Side-chain substitutions in a helical minibinder against Nocardia methionine--tRNA ligase

The starting design is a 76-residue minibinder that lays two helices against methionine--tRNA ligase from Nocardia, represented here by a sequence that may be a single domain of the enzyme. All structures and outcomes described below come from computation, and none has been measured by experiment.

Target sequence: MIEIDDFTKIDIRVGTVVECTEIAGSHSILRLTVDFGDGVSRTVLSGLKKLYSPADLLGYSFAFIVNLRPRVMMGQESQGMMLTIESDPPALLPVSPEIAPGSRLL

Starting design: SVEELEAALEEVMAYRRELVRQFQEAHRKLSKSSDREERRALRKRLRELAEKRDTARLAARALERAIEEEKAREAQ

Backbone model:
Amino acid sequence: MIEIDDFTKIDIRVGTVVECTEIAGSHSILRLTVDFGDGVSRTVLSGLKKLYSPADLLGYSFAFIVNLRPRVMMGQESQGMMLTIESDPPALLPVSPEIAPGSRLL
Amino acid sequence: SVEELEAALEEVMAYRRELVRQFQEAHRKLSKSSDREERRALRKRLRELAEKRDTARLAARALERAIEEEKAREAQ
């Protein structure tokens, strides 16, 4: 059980995928470059490769946690985490194209 | 051939990256606009870009499938 103050520590923003590439040697991780409406891109690593290609993600918007401590995975730094549906298979939660990148989720 | 299909896919992906730039620009202009008619035109532009994005995604997926099929034939 958490308190509302614990939730408010989490910063969740809409981001648009402006680049999506595969990582050599990985069977599961895609490297996303995500724009949050400030002109500064962030790199997000996500385990979507088994079900989704770069063609599925490029140009679409999703929700991301943006205030996680960066992690190094496969020699690359991940600066956020995409919110997805935990199912088998995992499912994406796309955001309408009219919603501005950088919009905060509450 | 696989090479020809891969070149076509790269052309589609380049077009899609250009659509992304146009999305970013339209959103930038919308965030700075207070004019009612300009905002209406920008929202219409965003919907038009989304339709093009969705169409181009289908083309990219079709090329990806064709590449996988052709690679499988060449491996036999």

From the binder's first helix, Arg16 and Val20 rest on target Leu58, with Arg16 also reaching Ala55 and Val20 reaching Val18. Binder Gln24 hydrogen-bonds to target Asp35, while binder Phe23 and His27 meet the target loop running from Pro97 to Pro101. The second helix approaches the same loop through Arg47 and Ala50. Further along it, Arg53, Asp54, Arg57, Arg61 and Glu64 form a polar row facing target Gly59, Tyr60, Asp56 and Ser53. Mutations always refer to the binder, and each design is made from, and compared with, the running best, which is initially the starting design.

1. If R57A+R61K is introduced, predicted binding to the target falls sharply. In the starting design both arginines, on the second helix, form salt bridges with target Asp56; Arg57 also lies against target Tyr60, and Arg61 hydrogen-bonds to target Ser53. The variant cannot be placed reliably on the target. Alanine removes a charge and lysine offers fewer hydrogen-bonding groups, so weaker pairing with Asp56 is a plausible cause, though the two mutations cannot be separated.

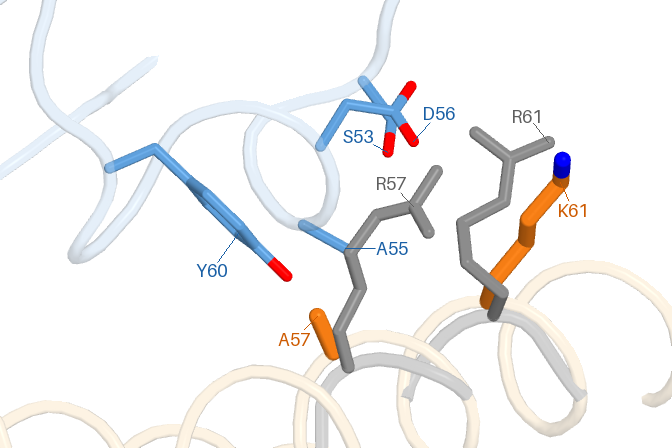
R57A+R61K overlaid on the earlier pose near target Ser53, Ala55, Asp56 and Tyr60, with old side chains in gray, new ones in orange and target residues in blue. Dashes in these pictures mark polar contacts in a single prediction; the text follows the consensus of the predictions, so the two can differ.

2. In the L58M variant, predicted recognition of the target is much poorer than in the running best. Binder Leu58, on the second helix, has no persistent contact with the target, yet methionine here leaves the complex without a dependable model. The contacts do not explain this result.

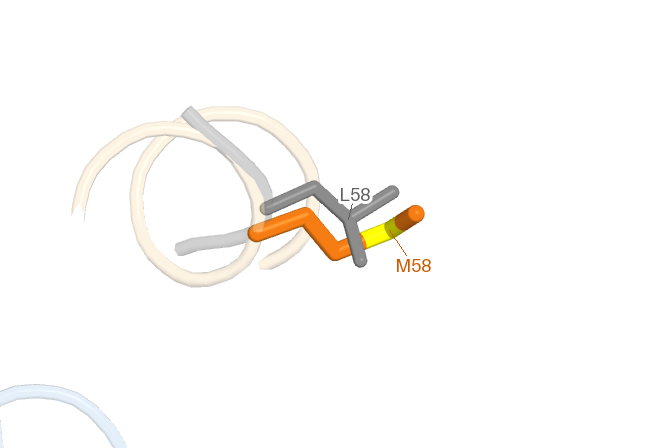
L58M overlaid on the earlier pose, with no target residue near enough to be shown.

3. The A50L variant, built from the running best, is predicted to be by far the weaker binder. Binder Ala50 sits against target Pro97, and with leucine no convincing binding mode emerges. A methyl group may be all that fits where the second helix passes this close to the proline ring.

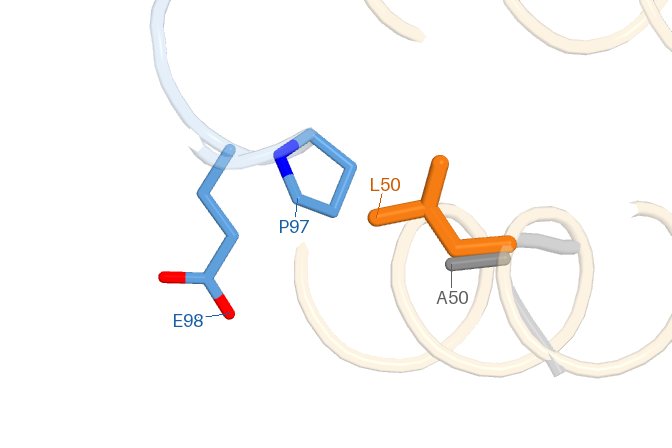
A50L overlaid on the earlier pose beside target Pro97 and Glu98.

4. For V20A+R57K, the computed change in binding is a large decrease. Binder Val20 normally covers the hydrophobic pair of target Val18 and Leu58, and binder Arg57 engages target Asp56 and Tyr60. The variant's position on the target is uncertain. Alanine offers less nonpolar surface, while lysine keeps the charge but lacks the flat guanidinium group that suits an aromatic neighbour, so either could be responsible.

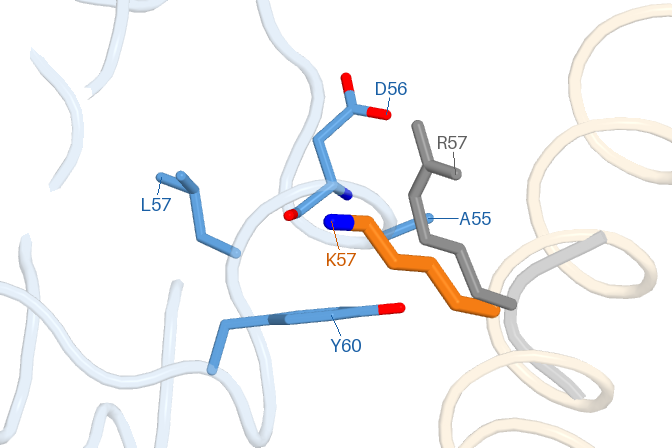
R57K overlaid on the earlier pose near target Ala55, Asp56 and Tyr60.

5. With H27Y+R53Y, the binder is predicted to grip the target much less well. Binder His27 hydrogen-bonds to the backbone of target Pro97 and nestles against Glu98, Ala100 and Pro101. Binder Arg53 bonds to the backbone of target Gly59 and lies along Tyr60. No trustworthy arrangement is found with the tyrosines, whose hydroxyls may be unable to reach the same backbone groups.

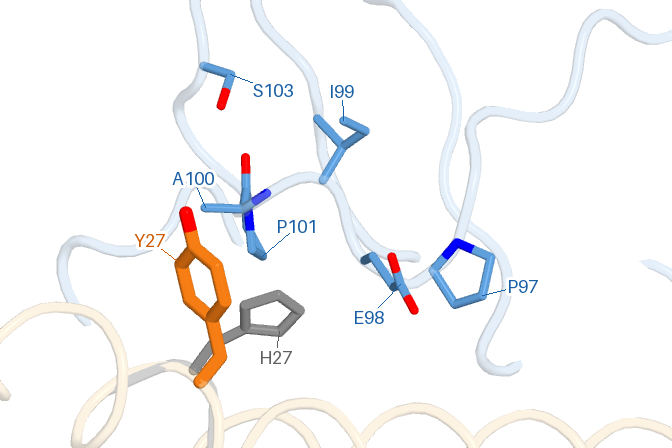
H27Y overlaid on the earlier pose at the target loop from Pro97 to Pro101.

6. Versus the running best, R17H+R57Q is expected to bind far worse. Binder Arg17, on the first helix, only grazes target Glu19 and Leu58, whereas Arg57 is paired with target Asp56. The variant does not settle into a credible complex. Neutral glutamine cannot form a salt bridge, which makes it the likelier cause, but the histidine is not excluded.

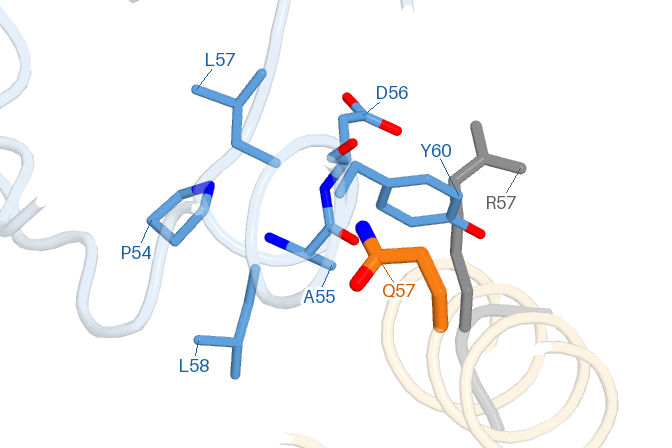
R57Q overlaid on the earlier pose near target Ala55, Asp56, Leu58 and Tyr60.

7. Making M13R lowers predicted binding steeply. Binder Met13 lies on the first helix at the rim of the interface, just brushing target Leu58, and the arginine variant has no well-defined placement. A charged group may be unwelcome beside this nonpolar patch, although so light a contact hardly accounts for so large a loss.

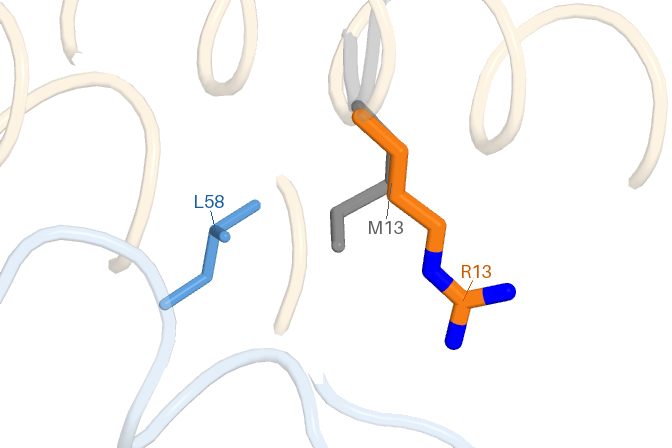
M13R overlaid on the earlier pose next to target Leu58.

8. In the R53W+R57V variant, modelled recognition is far poorer than in the running best. These arginines lie one helical turn apart, both against target Tyr60, and supply the bond to the target Gly59 backbone and a salt bridge to target Asp56. The variant's binding mode is unresolved. A rigid indole and a short hydrophobic side chain are probably poor substitutes for long, charged hydrogen-bond donors.

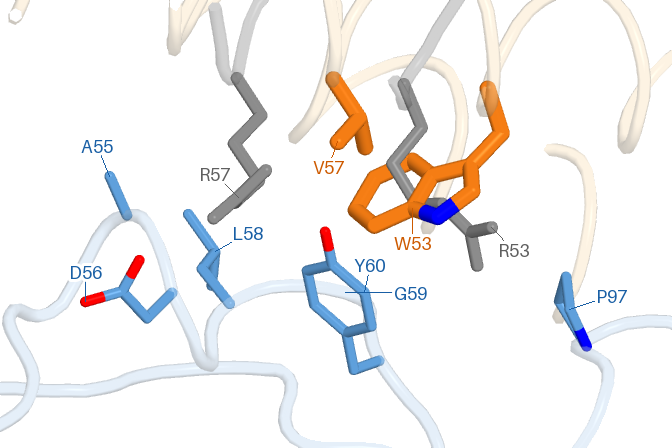
R53W+R57V with target Asp56, Gly59, Tyr60 and Pro97.

9. The R53I variant is predicted to be a much weaker binder than the running best from which it derives. Here binder Arg53 changes alone, and that is enough to leave the complex ill-defined. Isoleucine could offer nonpolar surface to target Tyr60, but its side chain cannot hydrogen-bond to the Gly59 backbone, suggesting that this bond or arginine's reach matters.

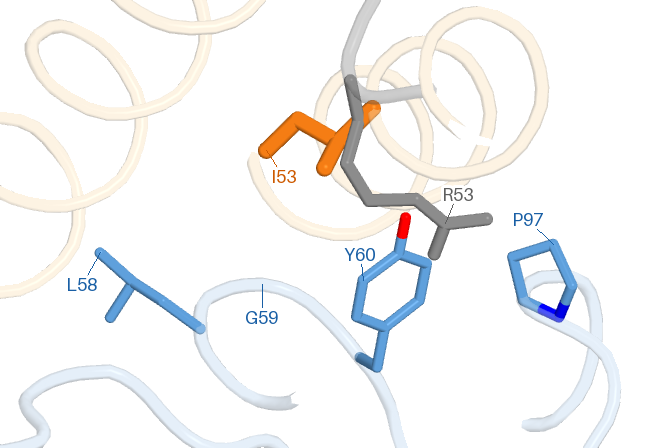
R53I with target Leu58, Gly59, Tyr60 and Pro97.

10. For E74Q, the computed change in binding is an increase. Position 74 lies near the end of the second helix, and neither glutamate nor glutamine keeps contact with the target. Elsewhere, binder His27 gains a contact with target Ile99. Removing a negative charge might ease the approach to an acidic surface, but no direct interaction explains the gain. E74Q is carried forward in the new running best.

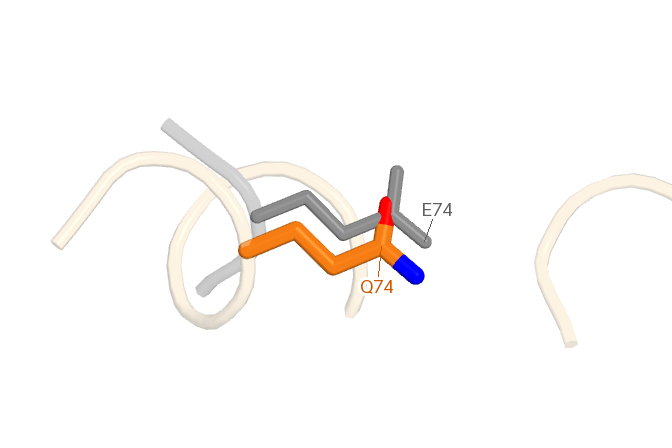
E74Q, with no target residue within the range of the close-up.

11. With F23W+R57Q, the predicted grip on the target is far weaker. In the running best, binder Phe23 leans on target Pro97 from the first helix, and binder Arg57 still meets target Asp56 and Tyr60. No reliable complex is obtained for the variant. Tryptophan may crowd the proline, but glutamine again forfeits a salt bridge, so the loss cannot be assigned to position 23.

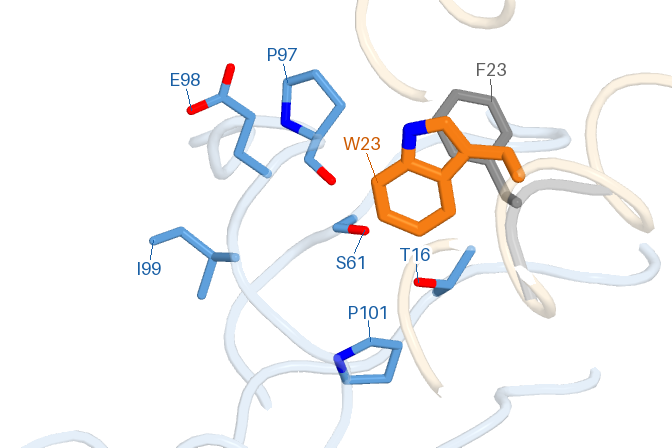
F23W overlaid on the earlier pose near target Pro97, Glu98, Ile99 and Pro101.

12. Compared with the running best, V20A is predicted to bind much worse. Shortening binder Val20 removes the methyl groups available to target Val18 and Leu58, and the binder no longer has a clear resting place. This small hydrophobic contact appears to be an anchor. Because V20A is so damaging alone, design 4 says little about lysine at position 57.

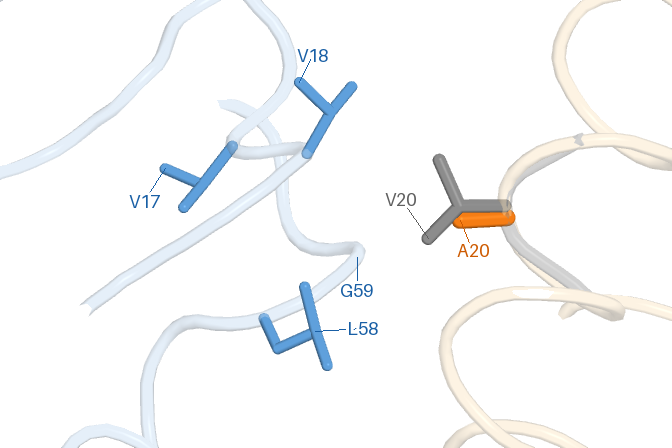
V20A overlaid on the earlier pose facing target Val17, Val18, Leu58 and Gly59.

13. If H27L+R53L is made, predicted binding drops markedly. Binder His27 and Arg53 hydrogen-bond to the target backbone at Pro97 and Gly59, respectively, and leucine side chains can do neither. The resulting complex is too uncertain to interpret. Since Arg53 is sensitive on its own, the cost of replacing His27 remains unknown.

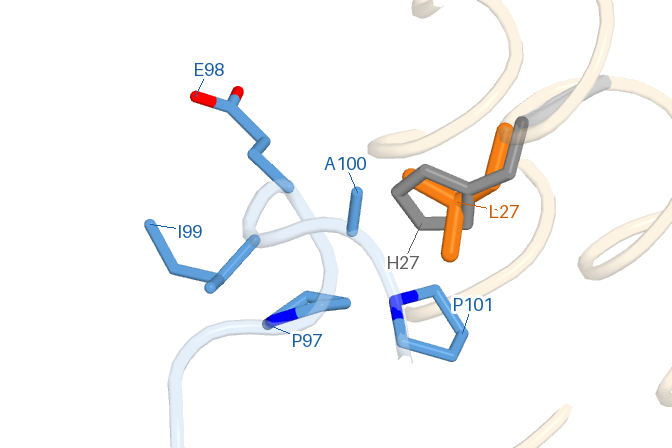
H27L overlaid on the earlier pose beside target Pro97, Glu98, Ile99, Ala100 and Pro101.

14. In the R16Y variant, predicted recognition is about equal to that of the running best. Like binder Arg16, tyrosine lies on target Ala55 and Leu58 and hydrogen-bonds to the Ala55 backbone, but it gives up the bond to the Leu58 backbone. Binder Arg43 and Arg61 gain packing against target Glu98 and Asp56, respectively, while binder Phe23 loses target Pro97 and binder His27 loses target Glu98 and Ile99. These shifts may roughly cancel, and the position evidently does not require a positive charge. The mutation is not retained.

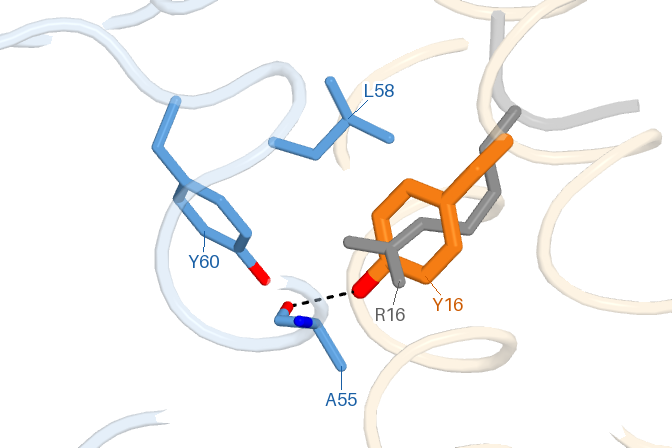
R16Y with target Ala55, Leu58 and Tyr60.

15. Built from the running best, M13Y+R53W is expected to be the weaker binder by a wide margin. Binder Met13 only skims target Ala55 and Leu58, whereas binder Arg53 is seated on target Gly59 and Tyr60. The doubly aromatic variant cannot be positioned with any certainty. Losing Arg53 could suffice to explain this, leaving the effect of tyrosine at position 13 open.

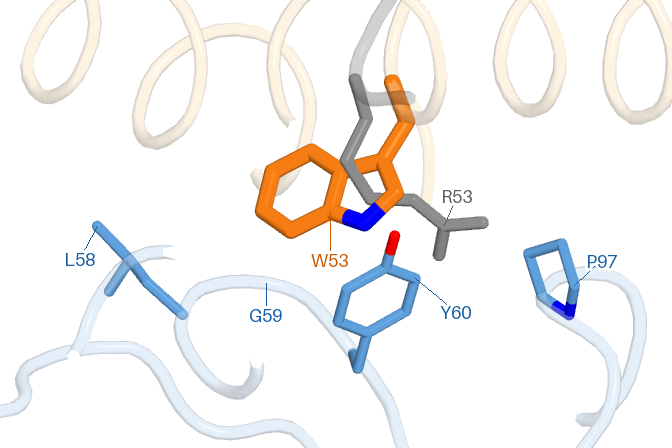
R53W with target Leu58, Gly59, Tyr60 and Pro97.

16. For R53M, the computed effect on binding is a large decrease. Methionine resembles binder Arg53 in being long and flexible, yet it yields no dependable complex either. Together with R53I, this suggests that nonpolar contact with target Tyr60 is insufficient, and that the charged head group bonding to the Gly59 backbone is needed.

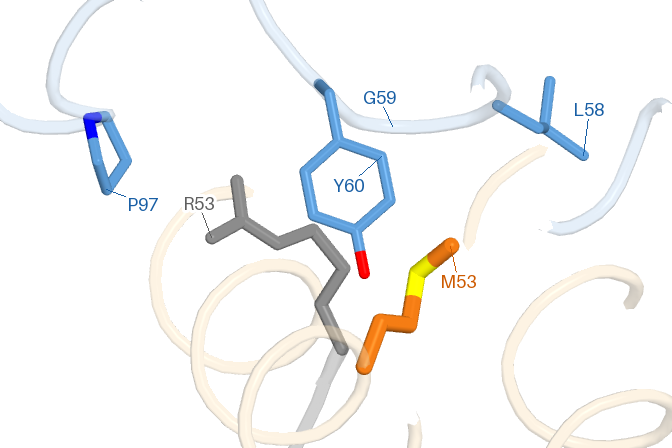
R53M beside target Leu58, Gly59, Tyr60 and Pro97.

17. With R16A+R43Y, the binder is modelled as holding the target far less well. Binder Arg16 covers target Ala55 and Leu58 and bonds to their backbone, while binder Arg43, on the second helix, makes only glancing contact with target Glu98. The variant's placement is unreliable. Since tyrosine is tolerated at position 16, alanine may simply be too small, although the loss of charge near Glu98 could also contribute.

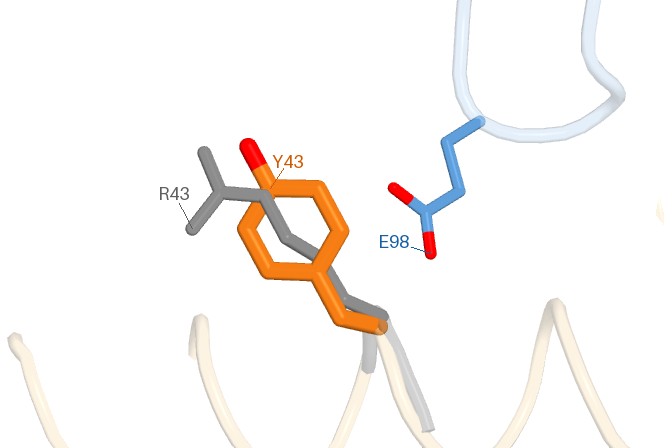
R43Y overlaid on the earlier pose near target Glu98.

18. Versus the running best, F23M+A56G is predicted to bind better. Binder Phe23 rests on target Pro97, whereas Met23 only lightly touches Pro97 and Gly59. Binder position 56, on the second helix, has no lasting target contact as either alanine or glycine. Smaller or more flexible residues might let the helices settle more comfortably, but the contacts do not show why the design improves or which mutation is responsible. Both join E74Q in the running best.

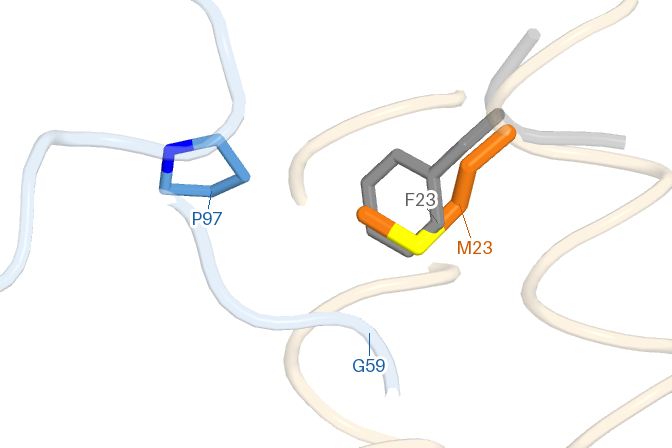
F23M with target Gly59 and Pro97.

19. If R16M+R47F is introduced, predicted binding goes up. Binder Met16 gives up arginine's backbone hydrogen bonds and only brushes target Ala55 and Leu58. Binder Phe47 trades the salt bridge with target Glu98 for packing against both Pro97 and Glu98. Binder Met13 now rests on target Pro54, and binder Arg61 shifts its packing from target Ala55 to Asp56. Aromatic rings pair well with proline, which may outweigh the lost polar bonds, but neither mutation is tested alone. Both are carried forward.

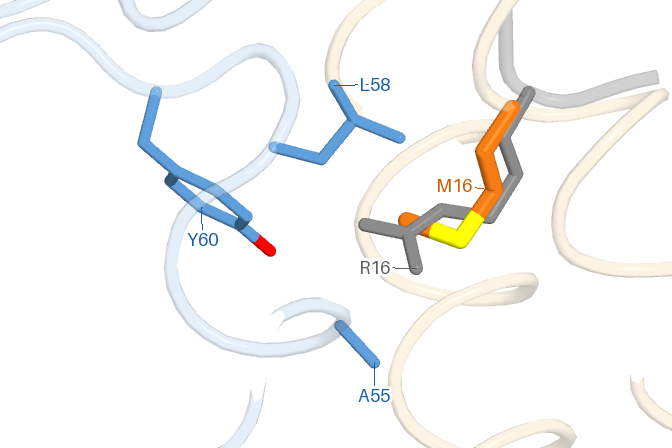
R16M with target Ala55, Leu58 and Tyr60.

The best design overall is design 19, which carries R16M+F23M+R47F+A56G+E74Q. It is predicted to bind far better than the starting design, and its interface is modelled with confidence.

Final design: SVEELEAALEEVMAYMRELVRQMQEAHRKLSKSSDREERRALRKRLFELAEKRDTGRLAARALERAIEEEKARQAQ

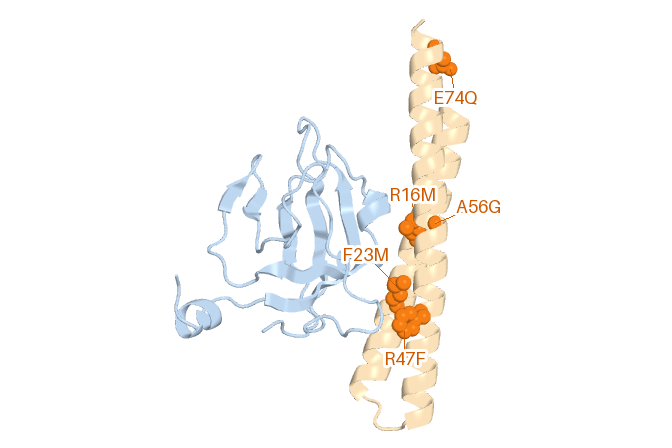
The final complex, with the target in pale blue, the binder in pale orange and the side chains that differ from the starting design as orange spheres.

For this target, the predictions favor a polar row on the second helix, supported by closely fitted hydrophobic contacts. The clearest requirements are arginine at binder position 53, bonding to the backbone of target Gly59 beside Tyr60, and valine at position 20, covering target Val18 and Leu58. Binder Arg57 and Arg61 also appear worth keeping as partners for target Asp56, although they are only ever changed alongside another residue. Binder Gln24, Asp54 and Glu64 hydrogen-bond to target Asp35, Tyr60 and Ser53, respectively, but are untested.

At the target's Pro97 loop, the favored design keeps a small alanine at binder position 50 and histidine at 27 for the backbone hydrogen bond, and adds an aromatic ring at 47. At the opposite edge, binder Met13 lies on target Pro54 and Ala55, and position 16 accommodates arginine, tyrosine or, alongside Phe47, methionine. Met23, Gly56 and Gln74 accompany predicted gains without a clear explanation in the contacts. The predictions argue against hydrophobic replacements for Arg53, a smaller residue at 20, added bulk at 50 and arginine at 13. They also disfavor methionine in place of binder Leu58, showing that a residue can matter without steadily touching the target.